Biochemist: Which surface of the hydrogenase maturation factor HypA, from Bacteroidota, does this nanobody cover?

The target is: MHELSIVMSIIQIAEQQAATANAAIIEEIELDIGTLSGIEMNAFEFAWQQAVKYTQLQYAVKNINRITGKAMCLDCDTEFAIERYDDACPFCGAHLLNIIQGKELRVKSLLVS

The starting nanobody is: ELQLVESGGGLVQAGGSLTVSCAASGRTDSINAMGWSRQAPGKERELVAGIKRGGSTYYADSVKGRFTISRDNAKNTLYLQMNSLKPEDTAMYYCAAEAWARSPSGTLRLEDYWGQGTQVTVSG

Structure prediction before any mutation:
């Protein structure tokens, strides 16, 4: 469903960049995927395995940076790690939070040849 | 190397309008996305608006409906039109770009680039 569409978009971005570099093979791909990105990782990995066949990524090493959620409490200005959107500030108990990181979903780097 | 230079900041009365600009030079064909962030004294930097190469835009809830981001690809210039300005909008406004860089080893990496900022002060 959603993960296959994401994987296909990643492949498109990667192959477009390899083309600008006149590269035939993508040897490695580095992805930033946040823990708050809404991606189910088992579904993502399954979709990846199938979608990369017969692409420039077919034999690429995939490196995933899991970026953990971090929030700022808007009431007390304290930073803290967050695993779910419904977590409260551990210092004051408020629920008004600004998400600083953990929503990432991007191609970070490619090694091409 | 990719460089970003902001301009157009200044002092404006509450309720007024101002446009800030960001001129990009160098490897501008490698730009994947551009945006504006702002930082008020004692506050963390806040992403205000962004625009991807394909034209998709993002706005923070605090500015939605008041600010408009746009890009002139022929001039390699990013704009932020700010309307209905409030004293809370007072900040240093930074242009940012996410662009592909290539190493001699064949690595392509998305890198972040920042301008020096332009000050916007809203009095009222």
């Amino acid at each position: 469903m959603h993960e296959l569409s994401i994987v296909m978009s990643i492949i498109q971005i990667a192959e477009q960049q390899a083309a600008t570099a006149n590269a035939a093979i993508i040897e490695e791909i580095e992805l930033d995927i946040g823990t708050l990105s809404g991606i189910e990782m088992n579904a993502f990995e399954f979709a990846w395995q199938q979608a990369v066949k017969y692409t420039q990524l077919q034999y690429a090493v995939k490196n995933i940076n899991r970026i953990t959620g971090k929030a700022m409490c808007l009431d007390c200005d304290t930073e803290f790690a967050i695993e779910r959107y419904d977590d409260a500030c551990p210092f004051c108990g408020a629920h008004l939070l600004n998400i600083i990181q953990g929503k990432e979903l991007r191609v970070k780097s490619l090694l091409v040849s | 190397e990719l460089q970003l230079v902001e301009s157009g900041g200044g002092l404006v009365q509450a309720g007024g309008s101002l446009t800030v600009s960001c001129a990009a030079s160098g490897r501008t064909d490698s730009i994947n996305a551009m945006g504006w962030s702002r930082q008020a004294p004692g506050k963390e930097r806040e992403l205000v608006a962004g625009i991807k190469r394909g034209g998709s835009t993002y706005y923070a809830d605090s500015v939605k409906g008041r600010f408009t981001i746009s890009r002139d690809n022929a001039k390699n210039t990013l704009y932020l039109q700010m309307n209905s300005l409030k004293p809370e909008d007072t900040a240093m406004y930074y242009c940012a770009a996410e662009a592909w860089a290539r190493s001699p080893s064949g690595t392509l990496r998305l890198e972040d680039y920042w301008g020096q900022g332009t000050q916007v002060t809203v009095s009222g």

Structural biologist: Mainly a strand and a neighbouring helix. Numbering each chain sequentially, the binder's CDR3 loop pairs backbone to backbone with target Lys108, Leu110 and Val112, and rests against the helix at Gln17 and Ala21. Binder Glu98 and Arg109 form salt bridges with target Arg106 and Glu30, respectively. All structures and binding effects here are computed, not measured.

Biochemist: What comes of changing binder Trp100 to Leu and Leu110 to Met?

Structural biologist: A large predicted loss. Trp100 lies against target Gln17 and Val107, while binder Leu110 hydrogen-bonds to target Lys108. With both replaced, the nanobody cannot be placed reliably. Losing the broad aromatic ring may matter, but the two effects cannot be separated.

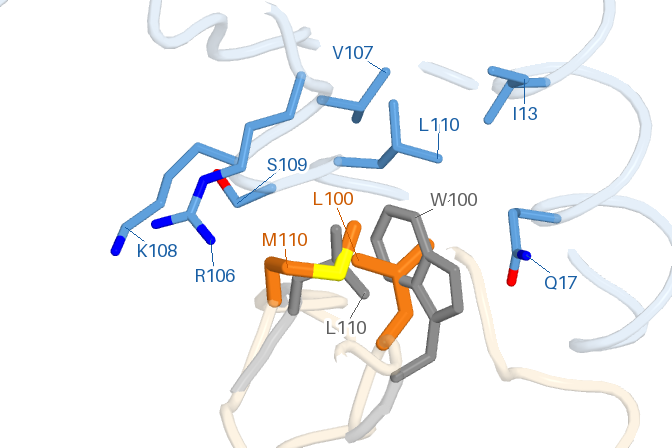
Binder Trp100 to Leu and Leu110 to Met, with old side chains gray, new ones orange, and target residues including Gln17, Val107 and Lys108 blue. In every panel, a dashed line is a polar contact in that particular model; the description keeps to bonds found in a majority of the models.

Biochemist: And binder Ser105 to Gly, again from the starting sequence?

Structural biologist: Predicted binding is improved, and this becomes the working design. Either residue only grazes target Leu111, but binder Arg102 gains a hydrogen bond to the backbone of target Thr20. Glycine's flexibility may let the loop settle better against the helix.

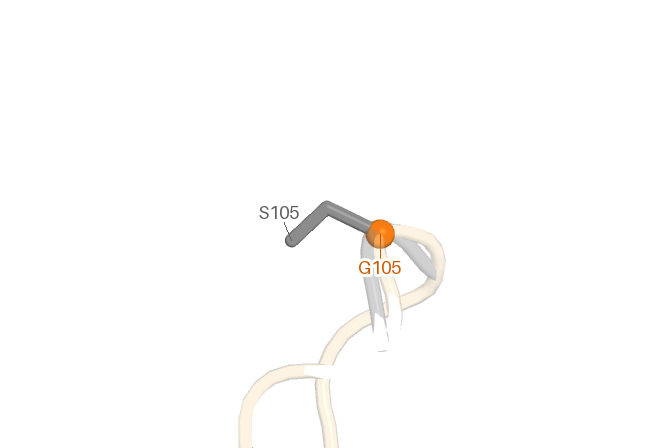
Binder Ser105 to Gly, with no target residue near enough to draw.

Biochemist: What does binder Thr107 to Arg do?

Structural biologist: Computed binding goes up, so arginine is carried forward. Threonine hardly reaches target Leu110 and Leu111. Arginine lies along that Leu111 and forms a salt bridge with target Glu28, so its long hydrocarbon stem and charged tip both seem useful.

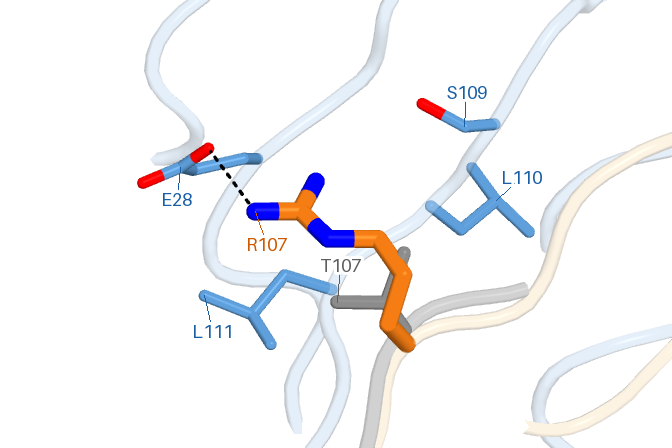
Binder Thr107 to Arg beside target Glu28, Ser109, Leu110 and Leu111.

Biochemist: How about its neighbours, Gly106 to Leu with Leu108 to His?

Structural biologist: The pair is predicted to be harmful and is dropped. In the working design, binder Gly106 and Leu108 pair with the backbone of target Val112 and Leu110, and Leu108 also nestles against target Gln17 and Leu110. The variant sits differently: His108 takes over the bond to Val112, and Leu106 just brushes target Ser113. Either substitution could upset the strand pairing.

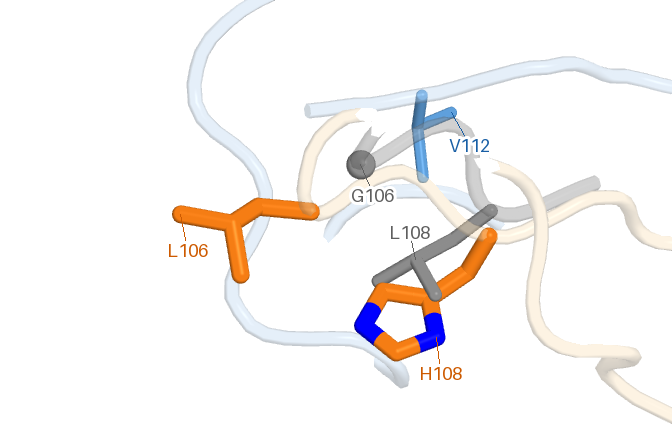
Binder Gly106 to Leu and Leu108 to His near target Val112, with the old binder laid onto the new pose.

Biochemist: What happens with binder Arg102 to Glu and Arg107 to Asn?

Structural biologist: Computed binding goes down sharply, and neither is kept. Arg102 contacts target Thr20 and Ala21, and Arg107 contacts target Glu28 and Leu111; without them, no dependable bound arrangement emerges. Losing the salt bridge plausibly contributes, though this round isolates neither substitution.

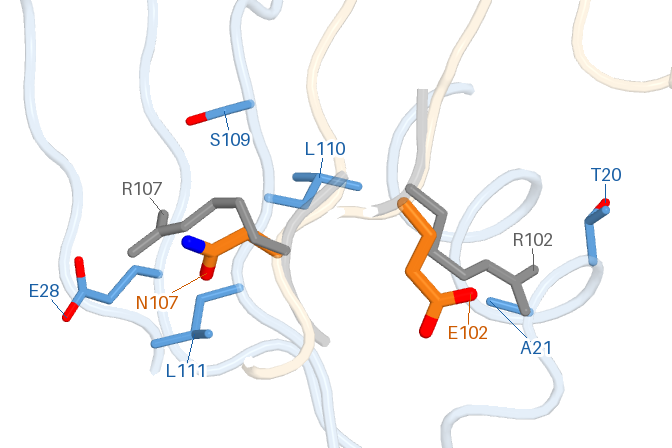
Binder Arg102 to Glu and Arg107 to Asn, with target Thr20, Ala21, Glu28 and Leu111.

Biochemist: And binder Arg109 to Gly?

Structural biologist: That variant is predicted to bind more weakly, so arginine stays. Glycine gives up the salt bridge to target Glu30 and most contact with target Ser109. Binder Leu110 also loses a hydrogen bond to target Lys108, although binder Arg107 and Leu108 gain contacts. The cause could be the missing side-chain contacts or a floppier strand.

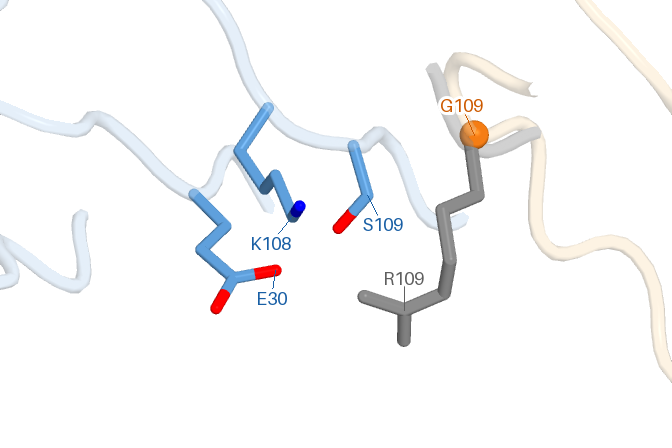
Binder Arg109 to Gly beside target Glu30, Lys108 and Ser109.

Biochemist: What about Asn32 to Glu in CDR1, together with Tyr58 to Asp in CDR2?

Structural biologist: This round brings a predicted gain, and both join the working design. Neither original residue touches the target consistently. Glu32 only skims target Gln17, whereas Asp58 forms a salt bridge with target Lys103, making it the likelier contributor.

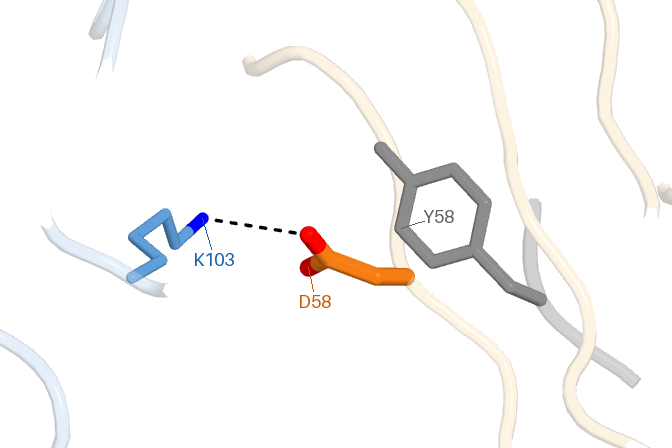
Binder Tyr58 to Asp beside target Lys103.

Biochemist: How do binder Ala33 to Ser and Arg102 to His fare?

Structural biologist: Together they are predicted to be helpful, and both are kept. Position 33, in CDR1, has no lasting target contact either way. His102 trades arginine's hydrogen bond to target Thr20 for packing against it, and still rests on target Ala21. Framework Ser62 also meets target Leu96. The ring may suit the helix surface, but the credit belongs to the pair.

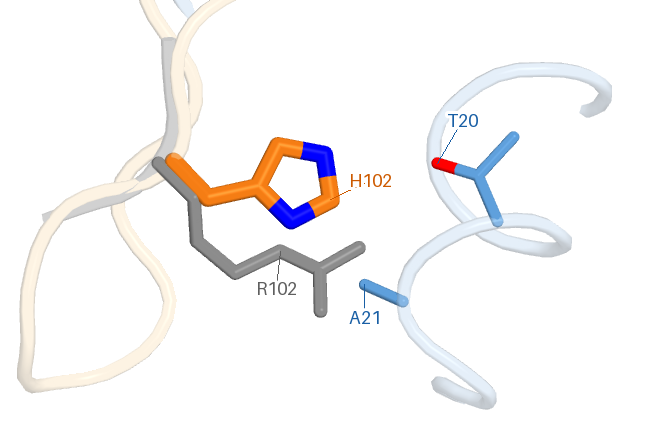
Binder Arg102 to His beside target Thr20 and Ala21.

Biochemist: What follows from binder Asp58 to Pro?

Structural biologist: Predicted binding is reduced, so aspartate remains. Uncharged proline loses the salt bridge to target Lys103, a likely cause. Framework contacts also disappear: Arg45's backbone hydrogen bond with target Asn98, and Ser62's packing against target Leu96.

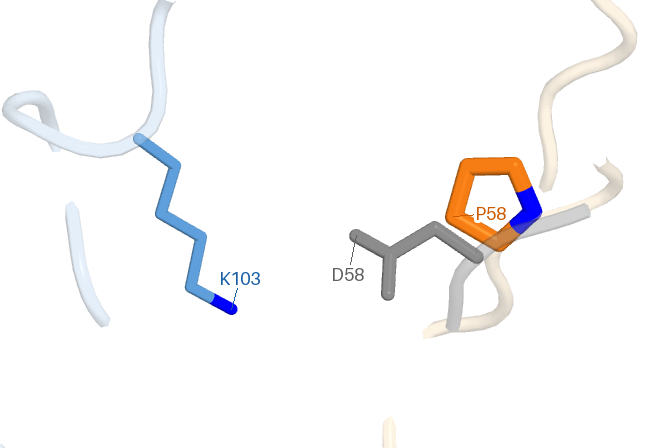
Binder Asp58 to Pro beside target Lys103.

Biochemist: Back in CDR3, what about Leu110 to Trp?

Structural biologist: It is a predicted loss and is set aside. Tryptophan keeps leucine's hydrogen bonds and packing with target Lys108, and adds contact with target Arg106. However, framework Arg45 and Glu46 lose target Asn98, and framework Lys43 loses its salt bridge to target Asp77. Accommodating the larger ring may shift the nanobody's body.

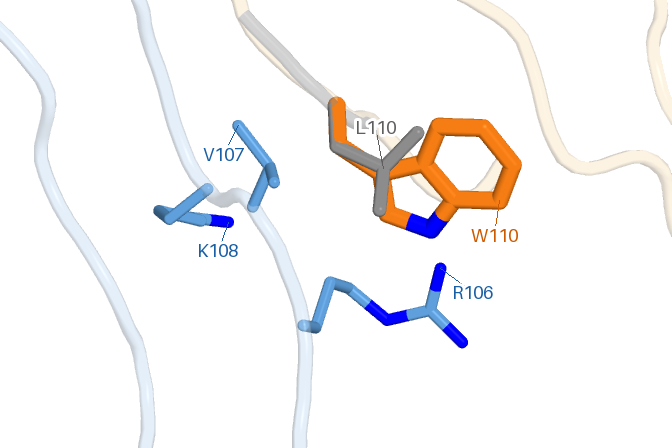
Binder Leu110 to Trp beside target Arg106, Val107 and Lys108.

Biochemist: And binder Leu110 to Glu?

Structural biologist: Predicted binding is greatly reduced, so leucine stays. The backbone hydrogen bonds to target Lys108 survive, but packing against it goes, as do the framework contacts of Arg45 and Ser62. Glutamate finds no salt bridge despite the nearby positive charges. This position seems to use lysine's hydrocarbon stem as a nonpolar surface.

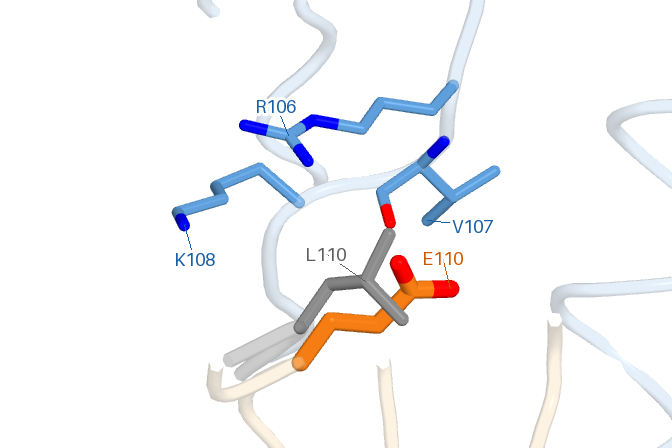
Binder Leu110 to Glu beside target Arg106, Val107 and Lys108.

Biochemist: What is the effect of binder Glu98 to Asp with Gly105 to Glu?

Structural biologist: Computed binding goes down, and the working design stands. The shorter Asp98 still pairs with target Arg106, and Glu105, like glycine, only grazes target Leu111. Framework Arg45 and Ser62 lose their contacts, but the local changes offer no clear explanation.

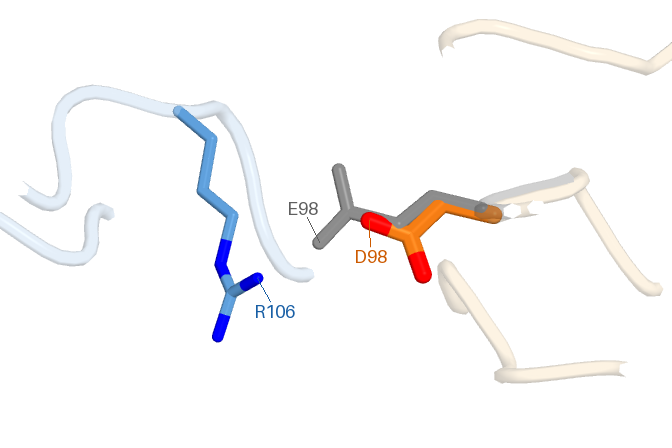
Binder Glu98 to Asp beside target Arg106.

Biochemist: How about binder His102 to Arg with Gly106 to Glu?

Structural biologist: This combination is predicted to bind more weakly and is not adopted. Where histidine sits against target Thr20 and Ala21, arginine now scarcely reaches Ala21. Glu106 preserves the backbone bond to target Val112, while framework Arg45 loses its hydrogen bond. Poorer helix packing may contribute, as may replacing glycine.

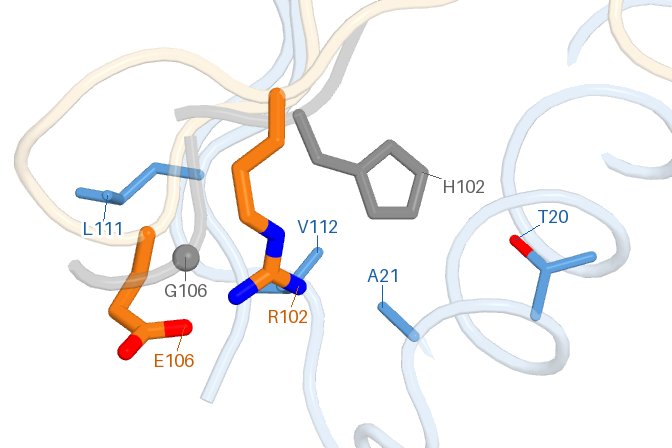
Binder His102 to Arg and Gly106 to Glu, with target Thr20, Ala21, Leu111 and Val112.

Biochemist: What does binder Arg107 to Gly give?

Structural biologist: A predicted loss, so arginine is retained. The salt bridge to target Glu28 vanishes, and packing against target Leu111 dwindles to a light touch. Threonine lacks the same interactions, which supports their value here.

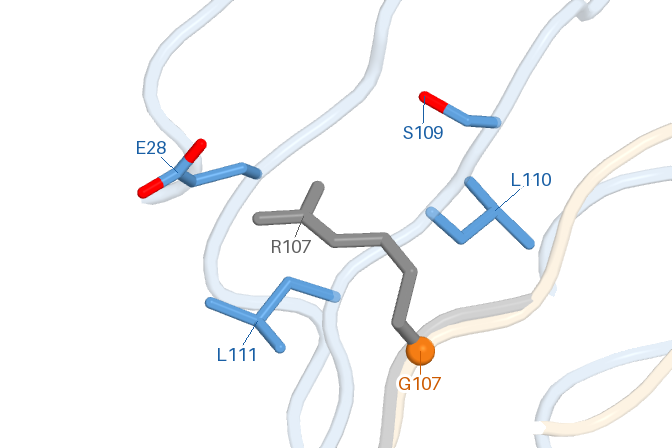
Binder Arg107 to Gly beside target Glu28, Ser109, Leu110 and Leu111.

Biochemist: And binder Gly106 to Ile on its own?

Structural biologist: It is predicted to be harmful, and glycine stays. Isoleucine keeps the backbone bond to target Val112 and adds packing against target Leu111 and Val112. Yet framework Glu44, Arg45 and Ser62 lose contact with target Met72, Asn98 and Leu96. A side chain here may alter the loop's shape at the expense of the wider fit.

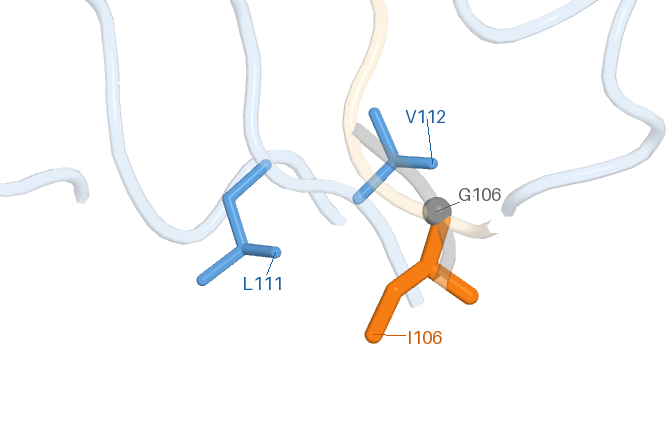
Binder Gly106 to Ile beside target Leu111 and Val112.

Biochemist: What happens with binder Arg109 to Thr?

Structural biologist: Predicted binding is essentially unchanged, and the working design keeps arginine. Threonine loses the salt bridge to target Glu30 and only brushes target Lys108 and Ser109, much as glycine does. That bridge therefore looks dispensable. Threonine suits strands, so glycine's predicted loss may instead reflect backbone flexibility.

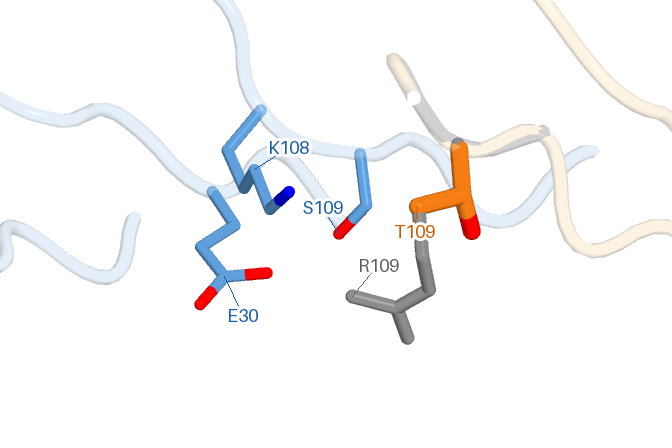
Binder Arg109 to Thr beside target Glu30, Lys108 and Ser109.

Biochemist: And binder Asp58 to Tyr, the starting residue?

Structural biologist: Computed binding falls, so aspartate is kept. Tyrosine makes only glancing contact with target Lys103 in place of the salt bridge, and framework Arg45 and Ser62 lose their contacts. Because binder Glu32 is still present, this round shows a predicted benefit from Asp58 itself.

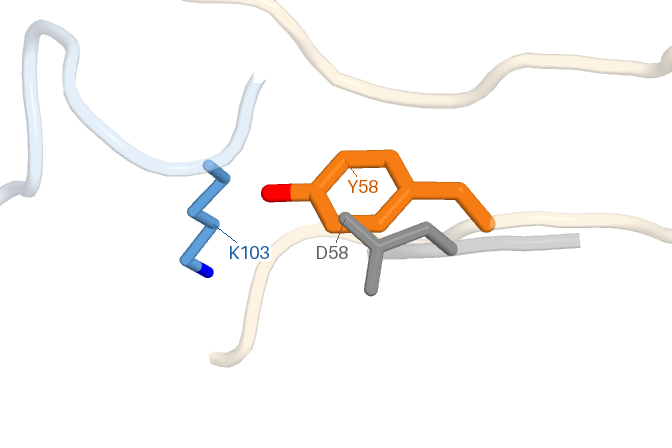
Binder Asp58 to Tyr beside target Lys103.

Biochemist: Which design is best overall?

Structural biologist: The one carrying Asn32 to Glu, Ala33 to Ser, Tyr58 to Asp, Arg102 to His, Ser105 to Gly and Thr107 to Arg. Its predicted binding is greatly improved over the start, and its interface is modelled with confidence.

Its sequence is: ELQLVESGGGLVQAGGSLTVSCAASGRTDSIESMGWSRQAPGKERELVAGIKRGGSTDYADSVKGRFTISRDNAKNTLYLQMNSLKPEDTAMYYCAAEAWAHSPGGRLRLEDYWGQGTQVTVSG

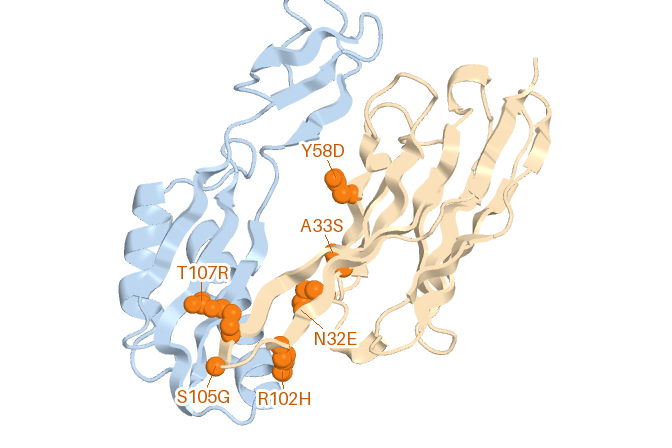
The whole final complex, with the target pale blue, the binder pale orange, and side chains that differ from the start as orange spheres.

Biochemist: So what does this target want from a binder?

Structural biologist: The predictions favor a CDR3 whose positions 106, 108 and 110 pair with the backbone of target Val112, Leu110 and Lys108. They prefer glycine at binder 105 and 106, and a moderately sized nonpolar side chain, leucine, at binder 110. Binder Trp100, His102 and Leu108 cover the helix, though none is tested alone.

The best-supported charges are binder Arg107 facing target Glu28 and binder Asp58 facing target Lys103. An acid at binder 98 pairs with target Arg106, while binder 109 accepts arginine or threonine.

The predictions argue against glycine at binder 107 or 109, glutamate or tryptophan at binder 110, and losing the acid at binder 58. They also disfavor extra bulk that adds local packing while the framework loses contact around target Asn98.